Reading a nanobody interface with a DUF2147 protein

A methionine on a helix of the target, a DUF2147 domain-containing protein from Alphaproteobacteria, sits amid a site that mixes hydrophobic side chains with lysines and acidic residues. The binder is a nanobody, whose binding loops are CDR1, CDR2 and CDR3.

Target sequence: MKPCSLPIAAASLLALCWPAAASAEPYYGLWRNPKDSVRVRTHPCGARLCGTVEWANDKAKADAREGGTENLVGTELFRDFRPGKNDIWRGKVFVPDMNKTFSGTLTVTDGGGTLRARGCLFAGVGCKSQYWTRIDEAAPR

Starting nanobody: QLQLVESGGGLVQAGGSMRLSCAASRNTADMIVGWHRQAPGKQRELVAKIFFGITLYADSVKGRFTISRDNTKNTVYLQMNSLKVEDTAVYYCAASDGYDADSYWGQGTQVTVSS

Modelled complex:
Amino acid sequence: MKPCSLPIAAASLLALCWPAAASAEPYYGLWRNPKDSVRVRTHPCGARLCGTVEWANDKAKADAREGGTENLVGTELFRDFRPGKNDIWRGKVFVPDMNKTFSGTLTVTDGGGTLRARGCLFAGVGCKSQYWTRIDEAAPR
Amino acid sequence: QLQLVESGGGLVQAGGSMRLSCAASRNTADMIVGWHRQAPGKQRELVAKIFFGITLYADSVKGRFTISRDNTKNTVYLQMNSLKVEDTAVYYCAASDGYDADSYWGQGTQVTVSS
């Protein structure tokens, strides 16, 4: 008597048929810039992705103040990112040293270990990329 | 590494003009490049910055100084007009990567404005 084989297969088929939604979870975490002078926490901000400075060294704070950002810690560098084509997230990047906001993209690579932040003046002109490294956040002892 | 060499400093009368140049050893088109100055006994202060044609000026020099860039020569310029005695300082070229604390500095060039 094999009355239930079809329900198991049907449940499995239904689970396989729903489209995978783009996920922001690989984009969440704590990231350091190449020199480890600034550390940014990426987090939800409504339905979007944002990045807020959690820590910066004294030089980075001084450079930001020179550009007009008095309190670098707590400042959003990555603003209102949304998923775009090809799973590239698009939003705005704030550059404290210039007191300017640029159009930008975020992409996670290297199995989740690298965050590529790219900022452009307009339409792919005047672009610069930086590669941020995920900081592994160990559990409390 | 990046080397920055300033030139064009010297002695000038108040009300006069002078142009400083900052030659870079490699392409700096994707960097923030700018000028700082330090008068005797004072802290170094920002004068002007340029990044992809976006400029930022200290309030004390707005309308008198103009920063510009020639990417074919890897050179950034500071045109200083309507010079005042208080503009007397050593002027330094600096470049940075925006988000990094690492900055590159030139040796400085003296500007002396006489009354």

All structures and outcomes here are computed, and none is confirmed by experiment. Numbering runs sequentially along each chain and follows no antibody scheme. Each variant mutates the parent sequence, meaning the best nanobody so far, and is compared with it.

Problem: D102 in CDR3 forms a salt bridge with target K35. What does D102Y do?

Solution: It is predicted to be tolerated, and the parent sequence stays. The tyrosine rests against target D63 and makes a backbone hydrogen bond to it, perhaps offsetting the lost bridge.

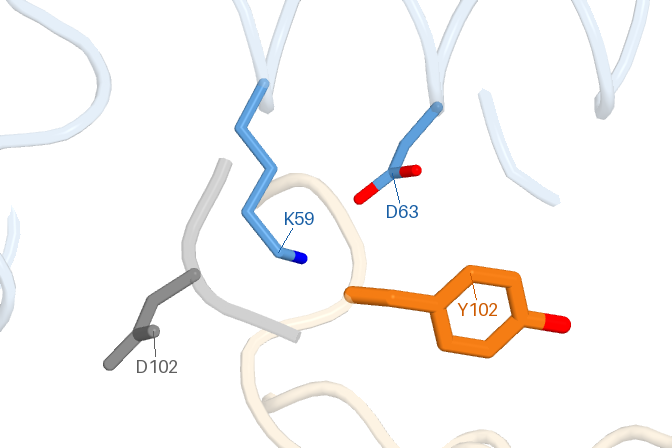
D102Y near target K59 and D63, with the old binder overlaid on the new pose, the old side chain gray, the new orange and the target's residues blue. In every panel, a dashed line is a polar contact in that particular model; the discussion ignores those that don't recur across predictions.

Problem: D30 in CDR1 hydrogen-bonds through its backbone to target K128. How does D30S fare?

Solution: It underperforms in silico and yields no reliable pose. Serine keeps the backbone, so the loss may come from removing a negative charge near the lysine.

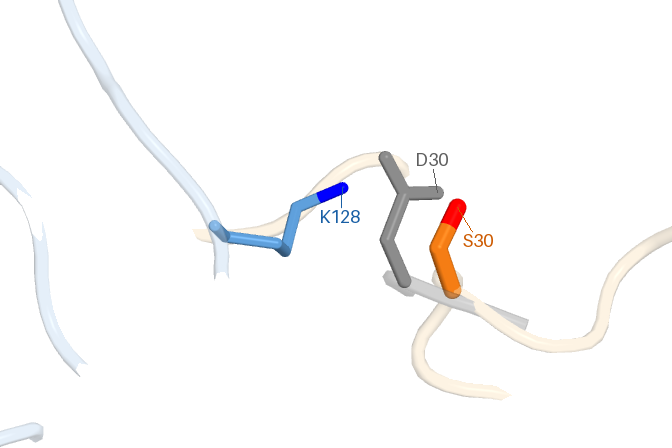
D30S beside target K128.

Problem: What if D30W puts a large aromatic ring beside target K128?

Solution: Predicted binding is far weaker. The pose is uncertain, but added bulk may compound the loss of charge.

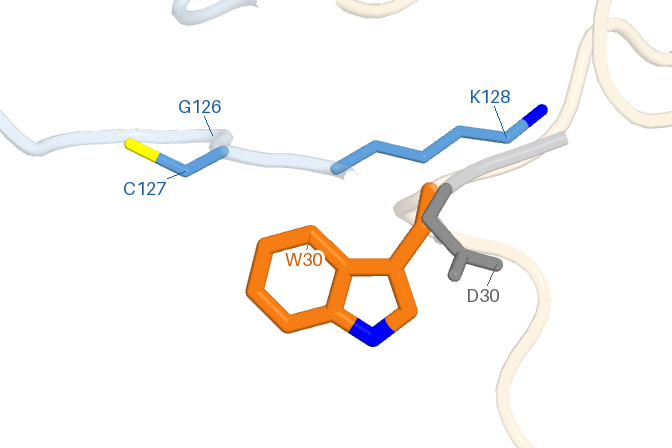
D30W with target G126, C127 and K128.

Problem: A101 in CDR3 touches target K59 and makes a backbone hydrogen bond to target S37. What follows from A101E?

Solution: This variant is a poorer predicted binder. Without a dependable pose, contacts cannot say why.

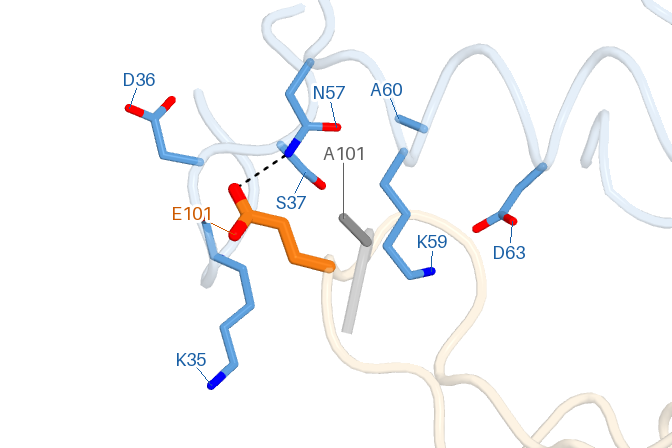
A101E near target K35, S37, K59 and D63.

Problem: D30N swaps the acid beside target K128 for a similarly shaped amide. Does that matter?

Solution: It is predicted to weaken binding. The geometry is unresolved, but serine, tryptophan and asparagine all lack aspartate's charge, which suggests a shared cause.

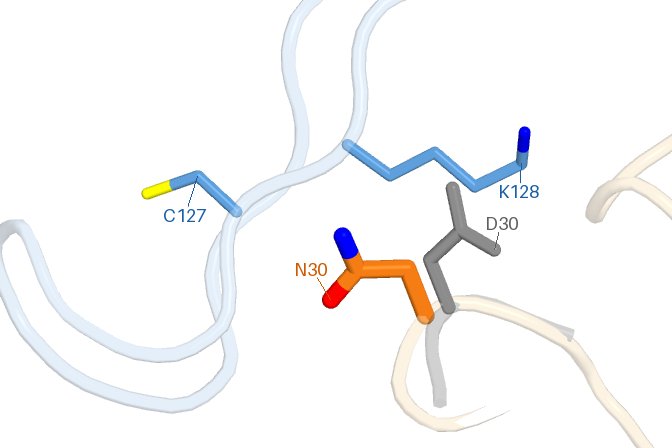
D30N with target C127 and K128.

Problem: F51 in CDR2 lies against target M98 and F102. In CDR3, G98 grazes target D97, and D100 contacts target N33 and K35. What does F51R/G98K/D100G do?

Solution: It underperforms badly in silico, with no trustworthy pose. Putting arginine against a hydrophobic patch may be costly, though no mutation is isolated.

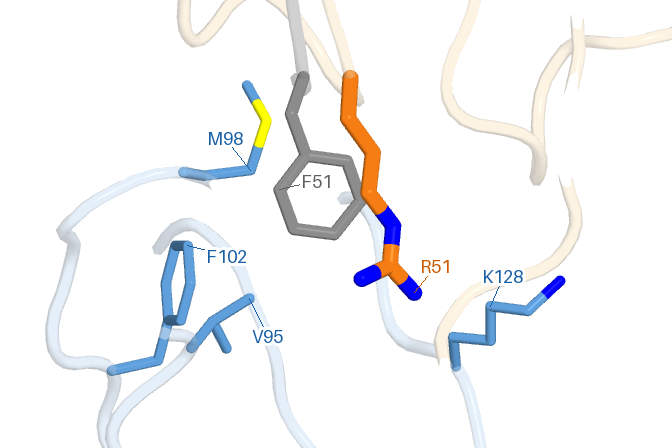
F51R with target V95, M98, F102 and K128.

Problem: F52 in CDR2 leans on target L121 and G126. How does F52M compare?

Solution: Predicted binding is about the same, so F52 stays. Methionine keeps both contacts and reaches target K128, suggesting that a flexible hydrophobic chain can replace the ring.

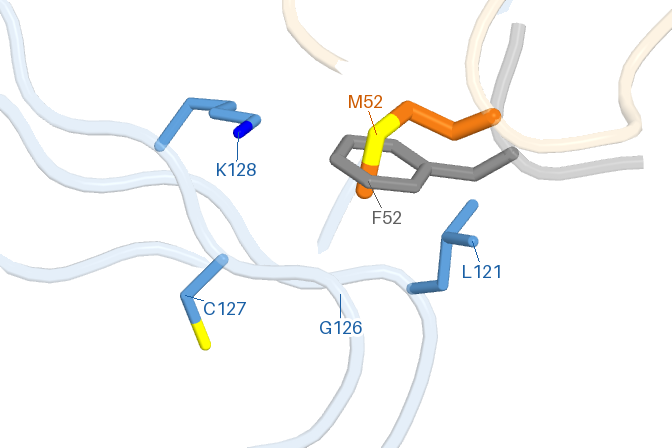
F52M beside target L121, G126 and K128.

Problem: I32 in CDR1 and F51 in CDR2 both touch target M98, while binder G98 skims target D97. What comes of I32L/F51I/G98P?

Solution: The trio is predicted to be very damaging, and its placement is unclear. Altered branching could spoil the fit, or proline could constrain CDR3.

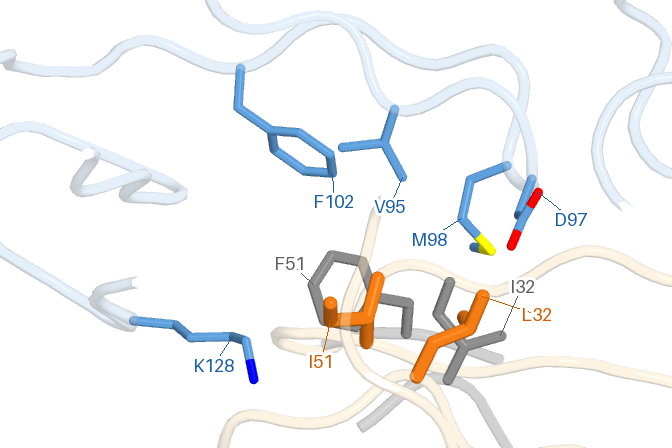
F51I and I32L around target D97, M98 and F102.

Problem: I32V trims one carbon from a side chain touching target M98. What is the effect?

Solution: The variant is predicted to bind far more weakly. No firm pose emerges, but isoleucine's full reach may be needed here.

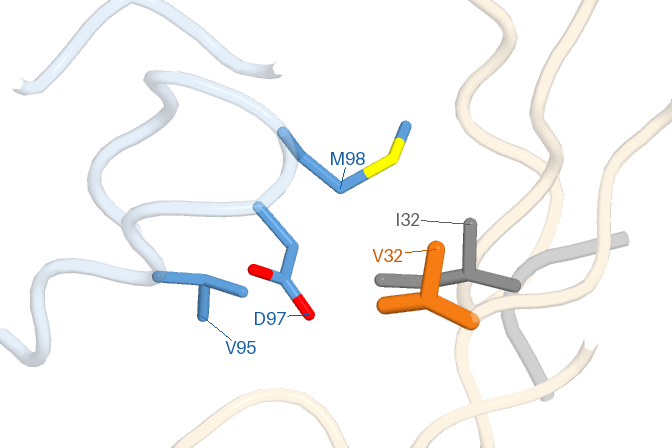
I32V near target V95, D97 and M98.

Problem: I54 in CDR2 contacts target M98, K100, F102 and L121. What does the same trim, I54V, do here?

Solution: It strongly outperforms in silico and becomes the parent sequence. Valine gives up only target L121, and binder D97 gains a backbone hydrogen bond to target K128. The nanobody may settle differently, although these contacts hardly explain so large a gain.

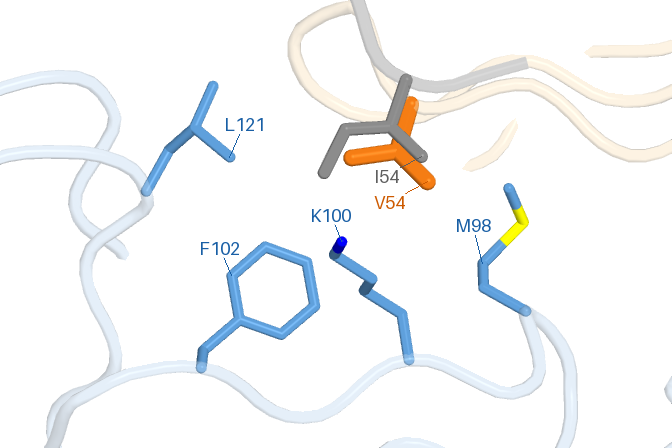
I54V with target M98, K100, F102 and L121.

Problem: Binder D100 now rests against target K35. What happens with D100G alone?

Solution: It is predicted to strengthen binding greatly and is carried forward. Glycine itself makes little contact, but its neighbors Y99 and A101 gain backbone hydrogen bonds to target D97 and K59, respectively. Removing the side chain probably lets CDR3 lie closer.

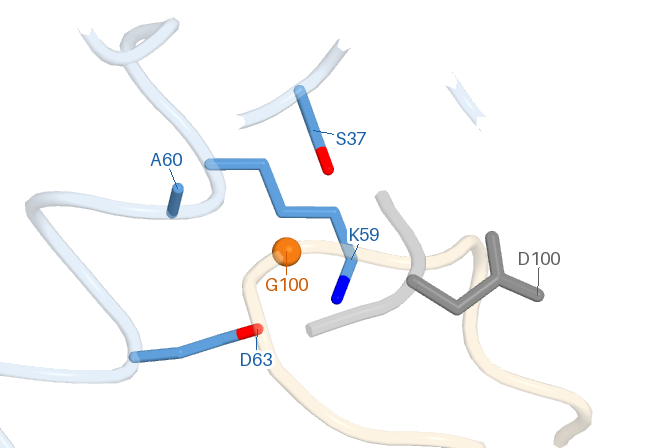
D100G near target S37, K59, A60 and D63, with the old binder overlaid on the new pose.

Problem: Binder F51 touches target M98, F102 and K128, binder F52 spans target G126 to K128, and binder A101 bonds to target K59. How does F51L/F52Y/A101R fare?

Solution: It is a poorer predicted binder. Both CDR2 positions lose contact with target K128, while the arginine approaches that lysine. Lost packing and charge repulsion are both plausible causes.

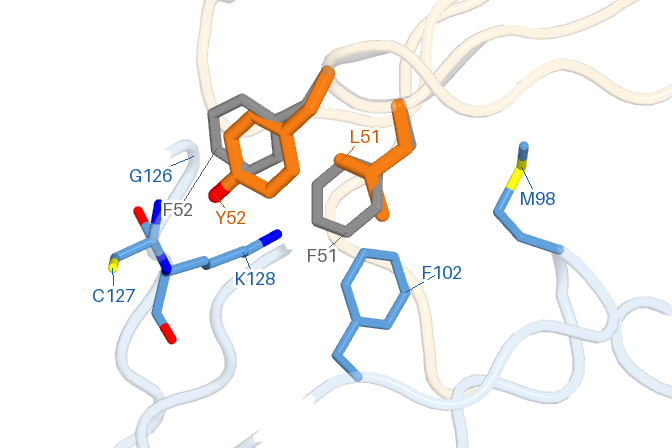
F52Y and F51L with target M98, F102, G126 and K128.

Problem: Binder D30 contacts target K128, while in CDR3 D102 brushes target K59 and S103 hydrogen-bonds to it. What does D30Y/D102N/S103R do?

Solution: Predicted binding weakens sharply. The arginine forms salt bridges with target D63 and E66, but binder D97 loses its bridge to target K128. Removing two acids while adding a base may suit this lysine-rich site poorly.

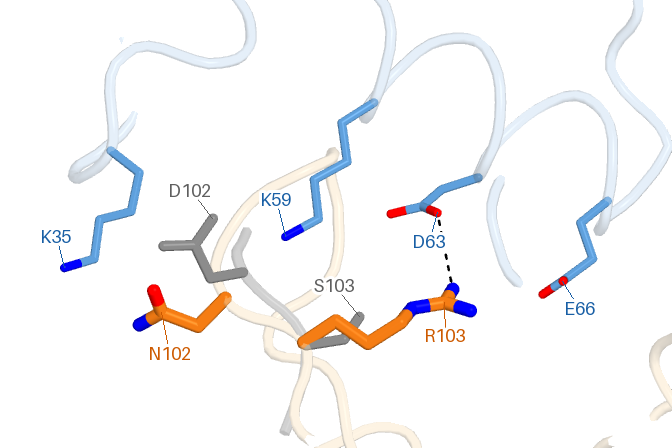
S103R and D102N with target K35, K59, D63 and E66.

Problem: F51 and L56 in CDR2 both touch target M98, and the backbone of binder A101 bonds to target K59. What about F51L/L56M/A101E?

Solution: This variant is predicted to bind more tightly and becomes the parent sequence. The leucine keeps target M98 and F102, and the methionine adds target G67. The glutamate hydrogen-bonds to target N33 and the backbone of target K35, a lysine that binder D102 again bridges. A101E alone underperformed earlier, so its effect may depend on context, such as the adjacent glycine, but the credit cannot be divided.

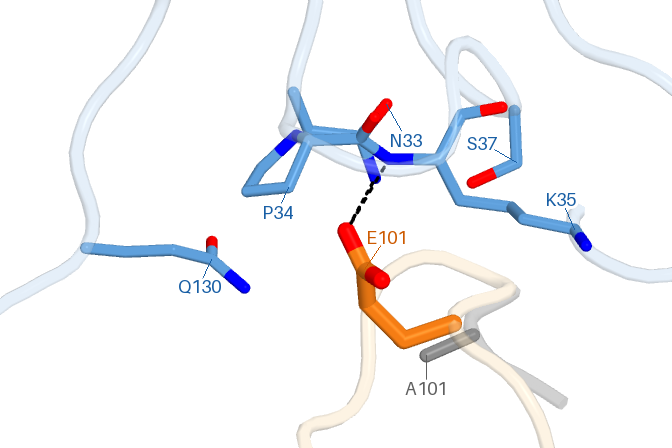
A101E with target N33, P34, K35 and S37.

Problem: Binder M56 touches target G67 and M98, binder G100 bonds to target S37, and binder E101 engages target N33 to K35. What results from M56L/G100D/E101S?

Solution: It underperforms heavily in silico. The leucine loses target G67, and both new CDR3 residues make only glancing contact, so lost hydrogen bonds probably contribute.

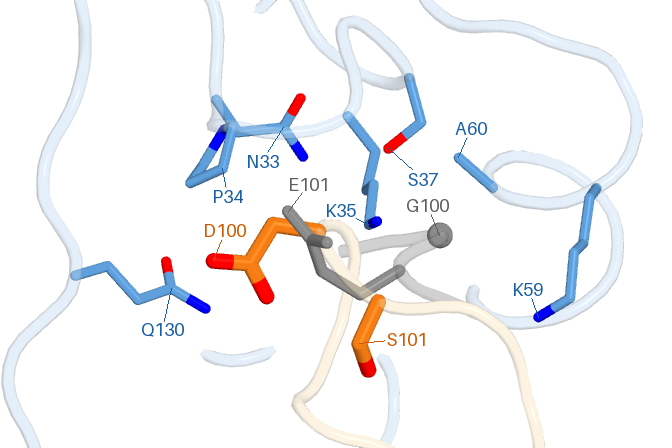
E101S and G100D near target N33, K35, S37 and K59.

Problem: Y99 in CDR3 nestles among target L77, V95, P96 and Q130 and hydrogen-bonds to the backbone of target F94. How does Y99M compare?

Solution: It is predicted to be tolerated, and Y99 stays. Methionine retains only target P96 of those partners, yet its backbone still bonds to target N33, S37 and D97. The main chain may matter more than the ring.

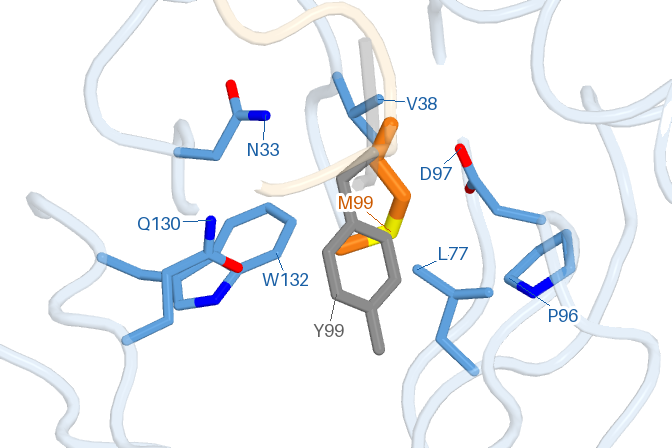
Y99M among target N33, L77, P96 and Q130.

Problem: Binder V54 sits against target M98, K100 and F102. What does V54L do?

Solution: Predicted binding hardly changes, and valine remains. Leucine trades target M98 for target L121. Since leucine is as large as the original isoleucine, shape seems more important than size.

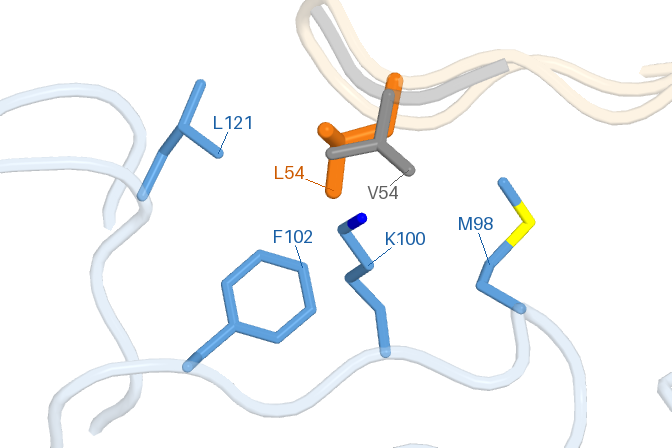
V54L with target M98, K100, F102 and L121.

Problem: Binder I32 touches target D97 and M98, while binder G100 and E101 hydrogen-bond to target S37 and N33, respectively. What follows from I32M/G100R/E101V?

Solution: It is a far poorer predicted binder. The methionine keeps its partners and the arginine bridges to target D97, but valine lacks the glutamate's hydrogen bonds, and binder D97 loses its bridge to target K128. Those losses may outweigh the new pairing.

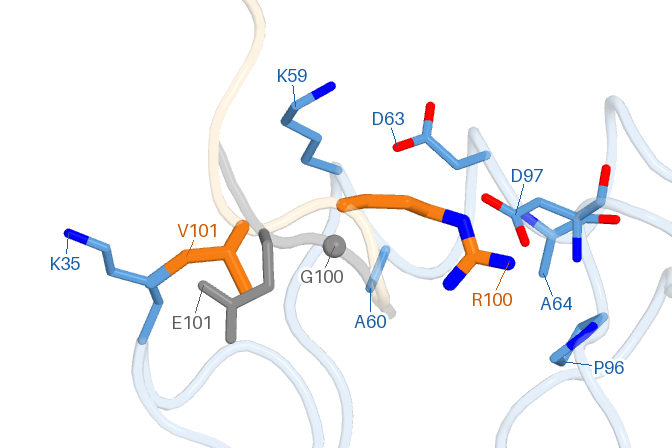
G100R and E101V near target K35, A60 and D97.

The best design overall carries F51L/I54V/L56M/D100G/A101E and is predicted to bind far more tightly than the start, with a confidently modelled interface.

Final nanobody: QLQLVESGGGLVQAGGSMRLSCAASRNTADMIVGWHRQAPGKQRELVAKILFGVTMYADSVKGRFTISRDNTKNTVYLQMNSLKVEDTAVYYCAASDGYGEDSYWGQGTQVTVSS

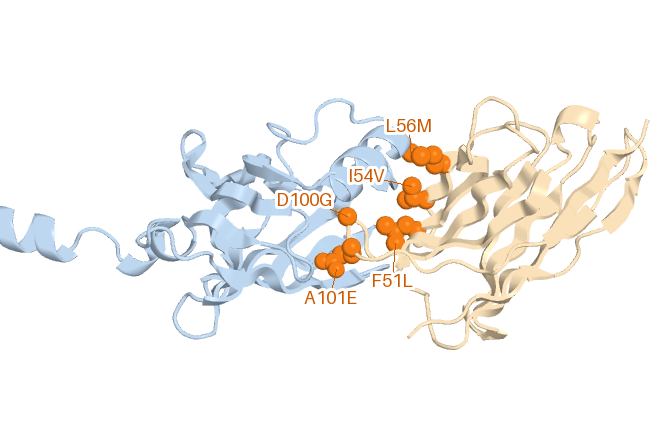
The final complex, with the target pale blue, the binder pale orange and side chains that differ from the start as orange spheres.

The predictions favor a hydrophobic cluster around target M98 and F102. On the binder, that means isoleucine at 32 and valine or leucine at 54, accompanied by L51 and M56, with phenylalanine or methionine nearby at 52. Binder H36, L46 and K49 engage target E66 but are never varied.

They also favor binder acids facing target lysines: D30 and D97 at target K128, and E101 and the seemingly less essential D102 at target K35. Glycine at binder 100 appears to help the CDR3 backbone form hydrogen bonds, with tyrosine or methionine at 99, and E101 features in a gain only with that glycine present. The predictions argue against neutralizing binder D30, shortening binder I32 or adding positive charge to CDR3, though that last warning rests only on combined mutations.